A glycine lies at the heart of the site on this target, a heme-binding protein from Actinomycetota. Lacking a side chain, it leaves a stretch of helix backbone accessible between a serine and a leucine.

Target sequence: MENVVRVQHHVTYEAAAESLAAGIAKARELGVRAGIVVVDSFGEIVAAAKLDGANPKAWRGGLGKALFASGLGVPTEDFIEKRLKSDDVLYRALSSNPDTFIVPGGFPLRYDGKPVGGVGVSGGHYTDDSKVAKAVADRYAELVAEAGGG

The binder, a 70-residue miniprotein, starts as: MAVMIFLERAFFLIIVSDEGKVKVFYRPLDAEEGYFLDVTPDGELIDTEGVEEEDAEQIRRLLREFYRSQ

Computed backbone of the complex, before any changes:
Amino acid sequence: MENVVRVQHHVTYEAAAESLAAGIAKARELGVRAGIVVVDSFGEIVAAAKLDGANPKAWRGGLGKALFASGLGVPTEDFIEKRLKSDDVLYRALSSNPDTFIVPGGFPLRYDGKPVGGVGVSGGHYTDDSKVAKAVADRYAELVAEAGGG
Amino acid sequence: MAVMIFLERAFFLIIVSDEGKVKVFYRPLDAEEGYFLDVTPDGELIDTEGVEEEDAEQIRRLLREFYRSQ
């Protein structure tokens, strides 16, 4: 018996909340009214915000992108570019999904190179959604570096 | 059609094309990256040598249920 326990890491609420605050600040800077959702590795919401004036469905779009990024462990836009562009059958199968999570706006949150959650942003233009989501992920990466991890 | 499945040990994404071709994306939660597993037309997983046995059994069960509902 080599191991008597398993260790599984998930983003904490405190780190998610601070990272979310960075995303909110970025959304305000860009003038984007968005839903921003952070999930853990089980796909459960840890922290979220729906900014005033965001499209009523921005919450669901943010969640879908967060789930996709957390589960796959890659940014949503990178999955499109690196996995789907060369496989039209996969692209068509995924693009028929009503949740539209194969568009930009989702990033994994990483600790020690491994996904520990994800963030998703919806409600603005896709490039702005992606910038807001990246601000969340970048703040999380800063917190990881400050804690001596990463 | 695509279905995301979050389990205690792994994440799966099952993708079904309009032509009925099935692919499974698999990422153990303690892995940096995931990868695709191929499925035969009969619903059998291919190249599962690197898949944890418990995870492979869960995928096979999900695939059998999916094919039965077709």

That glycine is target G71, and the binder's strands lie across it and the nearby hydrophobic surface. Every structure and binding outcome here is a computer prediction, with nothing measured. Each variant mutates the working design, the best binder so far, and is compared with it.

What does M1F do at the binder's tip, where methionine grazes target A93 and S96? Predicted affinity holds steady, and the mutation is not kept. Phenylalanine only brushes target N97, probably too lightly to matter.

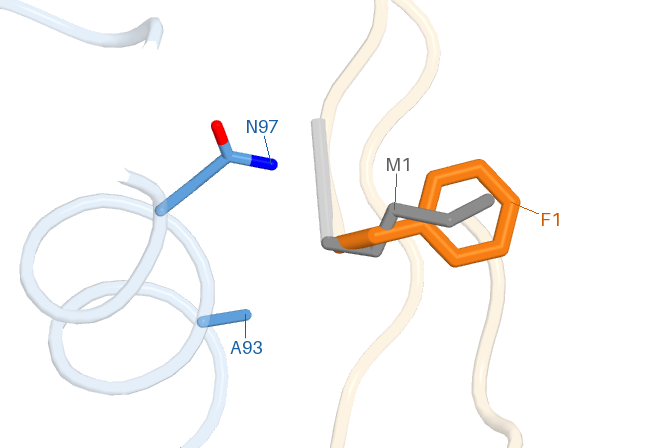
M1F near target A93 and N97, with the old side chain gray, the new one orange and target residues blue. Only one of the repeated predictions is pictured each time, with dashes for its possible hydrogen bonds; a bond that most other predictions lack is treated as absent in the text.

How does A10Q fare, at a loop alanine with no lasting target contact? Predicted affinity increases, and this becomes the working design. Glutamine lies against target R6 and hydrogen bonds to it. The binder shifts: its R9 gains a backbone hydrogen bond to target Q8, its F12 meets target F68 and G71, and its F6 leaves target F42 and G43. Both the new bond and the reseating may contribute.

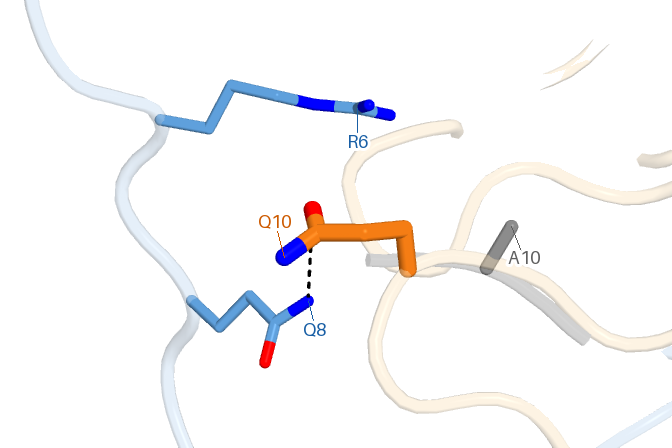
A10Q beside target R6 and Q8.

What follows from F36W, which enlarges a loop phenylalanine resting on target R83 and L90? The variant ranks lower and is dropped. Tryptophan lies against target F79 instead, and although some contacts form elsewhere, binder F12 loses target F68. The larger ring may unsettle the surrounding fit.

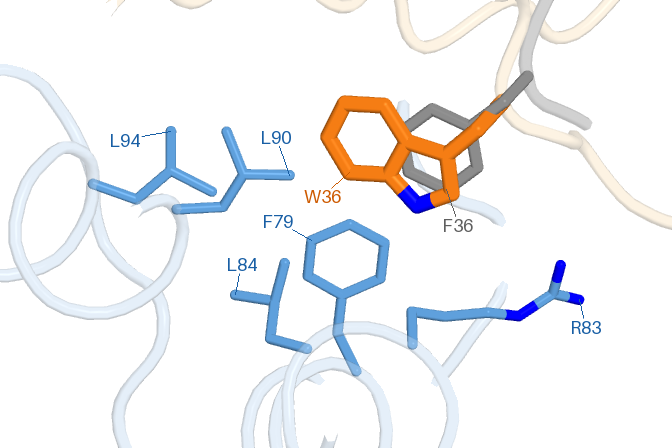
F36W among target F79, R83 and L90.

What about R27Q, in the third strand? The arginine hydrogen bonds to the backbone of target S70 and G71 and leans on target P115. The mutation is computed to be highly unfavorable and is discarded. No reliable binding arrangement emerges, plausibly because glutamine is too short to reach that backbone.

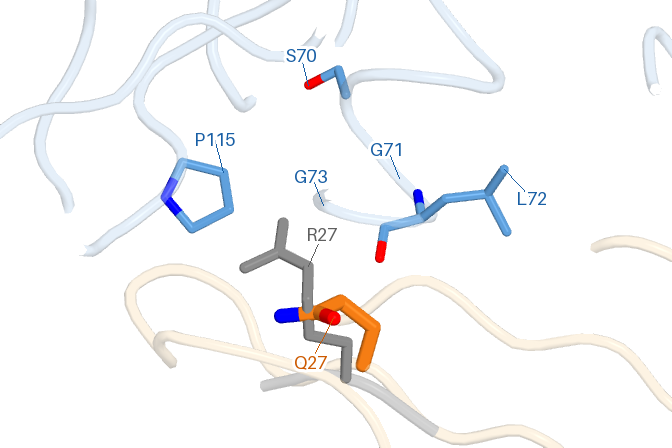
R27Q with target S70, G71 and P115.

Does M1L matter, with the methionine now resting on target R92? The ranking hardly moves, so methionine stays. Leucine contacts target R92 and A93, while binder D18 loses target V89. This terminal position seems tolerant of different hydrophobic residues.

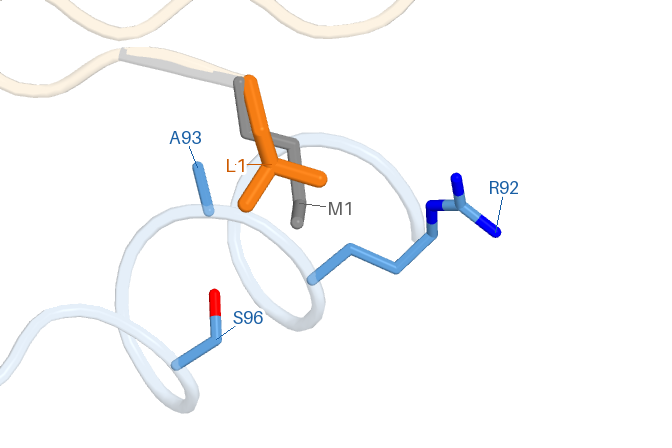
M1L near target R92, A93 and S96.

What comes of E49D, which shortens a loop glutamate with no persistent target partner? Predicted binding is essentially unchanged, and the working design stands. Aspartate keeps the charge and also finds no partner, which probably explains the result.

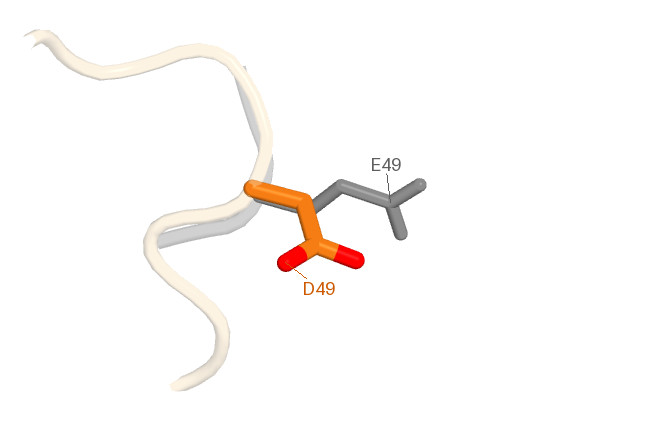
E49D, with no target residue near enough to draw.

How does the second strand respond to I14K? The isoleucine lightly contacts target F68, L72, L94 and I102. Predicted affinity decreases sharply, and isoleucine is retained. The binder can no longer be placed with confidence, possibly because a charge is costly in such hydrophobic surroundings, however light the original contacts.

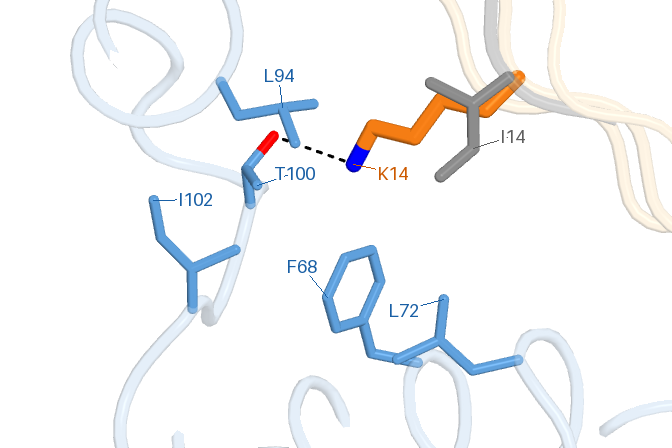
I14K among target F68, L72, L94 and I102.

What happens when E19R reverses the charge of a loop glutamate that forms a salt bridge with target R92? The mutation is predicted to boost binding and is carried forward. Arginine pairs with target D88 and lies along target R92. The new bridge and packing apparently outweigh two like-charge approaches, binder R19 to target R92 and binder D18 to target D88.

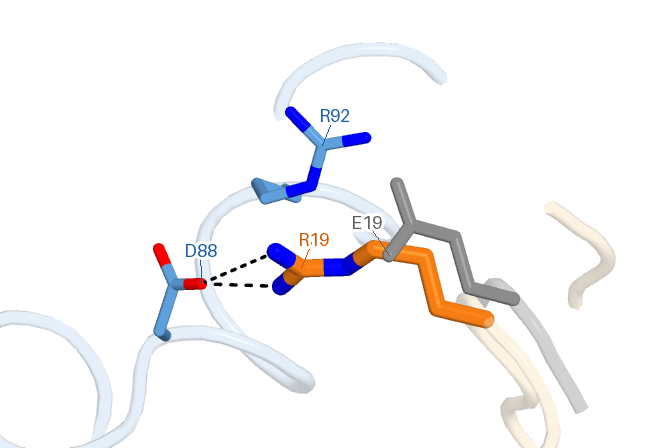
E19R beside target D88 and R92.

What is the effect of L7Y, at a first-strand leucine touching target F42? The variant ranks about level and is not adopted. Tyrosine contacts target L67 instead, and binder Q10 gains a hydrogen bond to target Q8, seemingly an even trade.

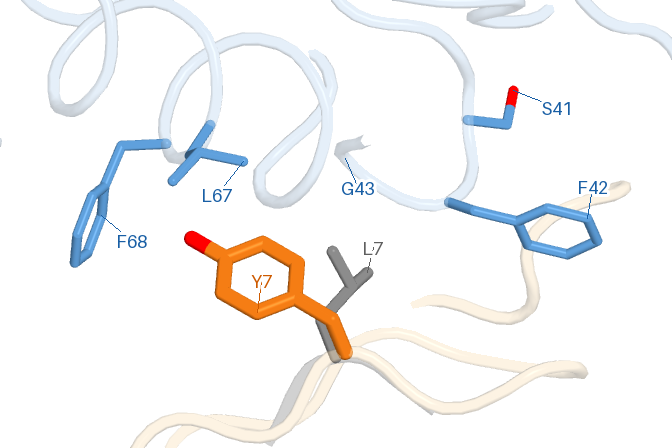
L7Y near target F42 and L67.

How do F12L and V16I fare together in the second strand? Binder F12 covers target F68, G71 and L72, while binder V16 meets target A93 and L94. The pair is predicted to diminish binding greatly and is rejected. There is no dependable complex to inspect, and this variant alone cannot assign the loss to either mutation.

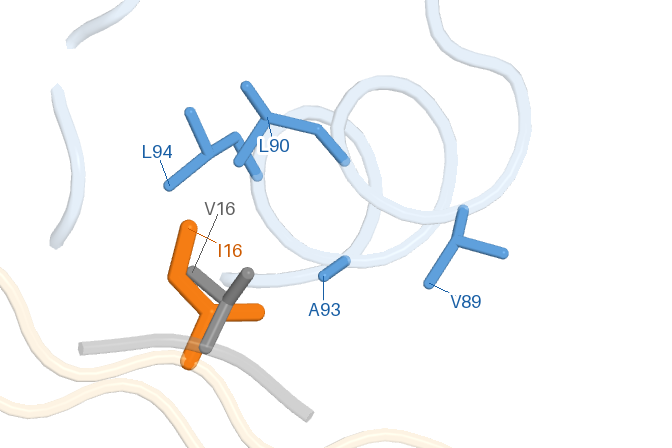
V16I with target V89, L90, A93 and L94.

What do Q10G and R19E do in combination? The glutamine hydrogen bonds to target R6, and the arginine bridges to target D88 while touching target R92. The variant ranks far lower, so neither is kept. Glycine makes no stable contact, glutamate pairs with target R92 again, and the binder shifts, taking its V3 off target A93 and L94. Removing both earlier gains probably explains the drop, though their shares are unknown.

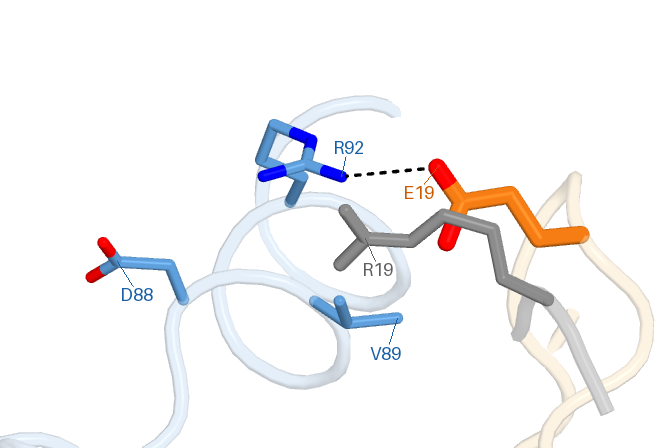
R19E near target D88, V89 and R92.

And F12L alone, replacing the ring that spans target F68, G71 and L72? Predicted affinity decreases steeply, and phenylalanine stays. Again no trustworthy arrangement appears, so this mutation suffices for a loss like that seen alongside V16I. A flat ring probably covers the glycine in a way that branched leucine cannot.

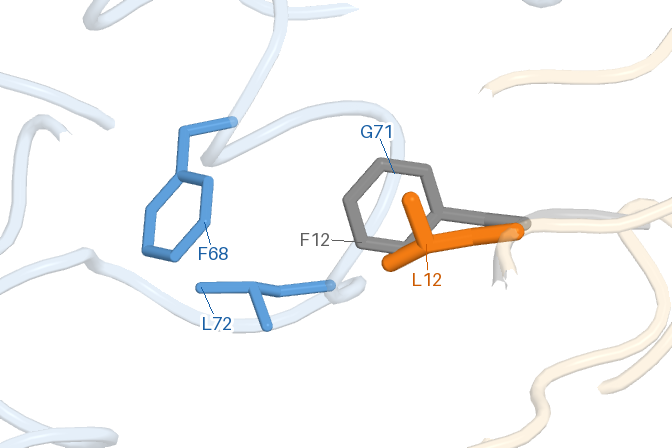
F12L with target F68, G71 and L72.

Where does pairing F6R with F36L lead? Binder F6 now has no regular target contact, while binder F36 rests on target R83 and L90. The pair is computed to be favorable, and both enter the working design. The arginine finds no steady partner, and the leucine only skims target R83, D87 and L90. However, binder V16 reaches target L90, binder K23 meets target D87, and binder G34 gains a backbone hydrogen bond to target R83. A smaller residue at 36 may let its neighbors settle closer, which fits the tryptophan result, but neither mutation is tested alone.

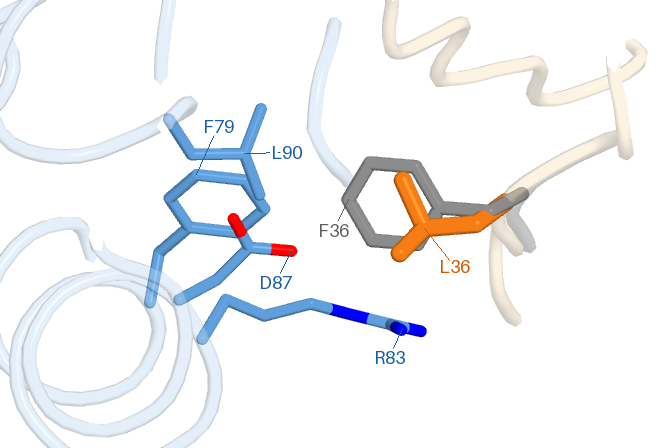
F36L among target F79, R83, D87 and L90.

What does L7H change, at the leucine beside target F42? It is computed to be roughly neutral, and leucine remains. Histidine touches target F42 and L67, suggesting, as tyrosine does, that a ring fits here without adding much.

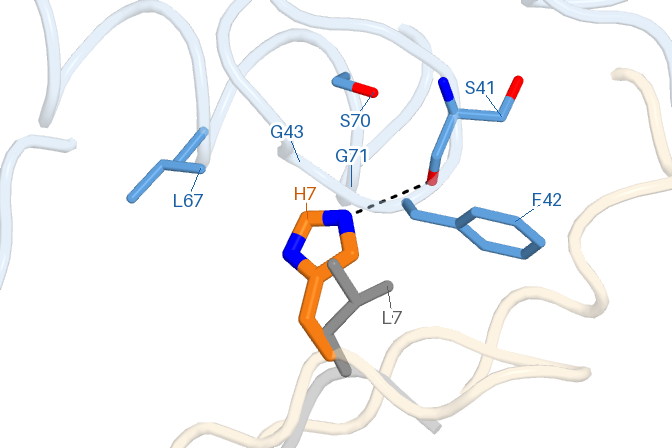
L7H near target F42 and L67.

Does A56L register, at a helix alanine with no sustained target contact? Predicted affinity stays about the same, and the mutation is left out. Leucine is likewise out of contact, so its bulk probably offers the interface nothing.

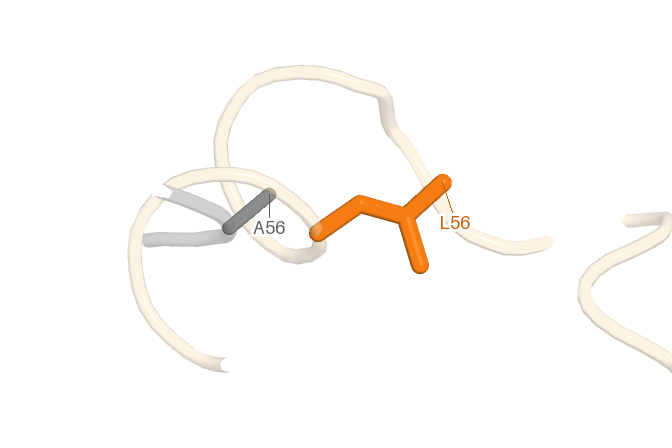
A56L, with no target residue close enough to show.

How about D30Y, at a loop aspartate that brushes target R6, V7 and K114? It is predicted to diminish binding and is set aside. Tyrosine grazes only target K114, and binder Q10 loses its packing against target R6. A negative charge may suit these two basic neighbors better than a bulky ring.

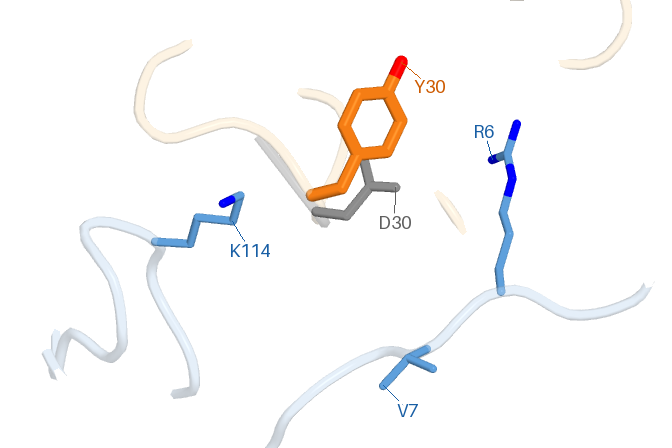
D30Y with target R6, V7 and K114.

What results from L7K with F25N? The leucine contacts target F42, and the third-strand phenylalanine sits against target L72 and F79. The variant ranks much lower, leaving the working design unchanged. Lysine lies along target L67 and hydrogen bonds to target S70, and asparagine hydrogen bonds to target R83, while binder R27 and E32 lose target G73 and K114, respectively. Since position 7 tolerates other changes, the lost ring is the likelier cause, but the lysine cannot be excluded.

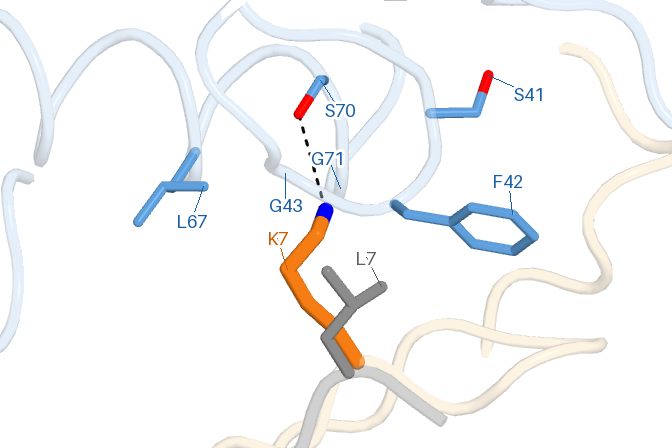
L7K near target F42, L67 and S70.

The best design overall carries F6R, A10Q, E19R and F36L. It ranks far higher than the start, and its interface is predicted with confidence.

Final sequence: MAVMIRLERQFFLIIVSDRGKVKVFYRPLDAEEGYLLDVTPDGELIDTEGVEEEDAEQIRRLLREFYRSQ

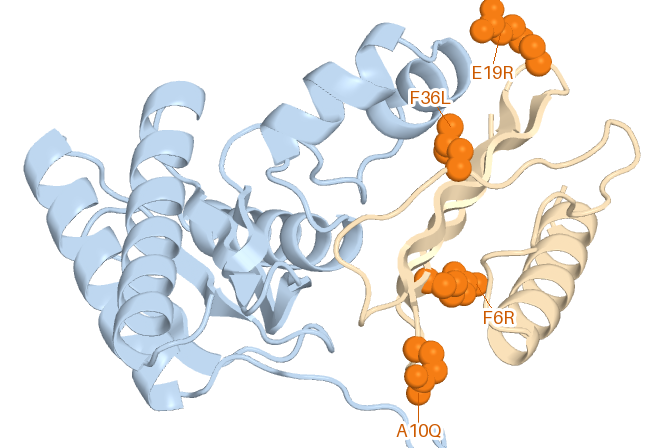
The final complex, with the target pale blue, the binder pale orange and the side chains that differ from the start as orange spheres.

For this target, the predictions favor a hydrophobic strand face with a polar anchor. Binder position 12 calls for an aromatic ring over target F68, G71 and L72, and position 27 for arginine reaching the backbone of target S70 and G71. A nonpolar residue suits binder position 14. With less direct evidence, the models also favor binder F25 against target L72 and F79, and binder valines 3 and 16 against target A93 and L94.

Around that core, they favor a hydrogen-bonding glutamine at binder position 10 for target R6, arginine at 19 for target D88, and aspartate over tyrosine at 30. Leucine at binder position 36 is favored together with arginine at 6, while the single mutations tried at 1, 7, 49 and 56 make little predicted difference. The binder changes to avoid are lysine at 14, a shorter side chain at 27, added bulk at 36, and loss of the ring at 12 or, probably, at 25.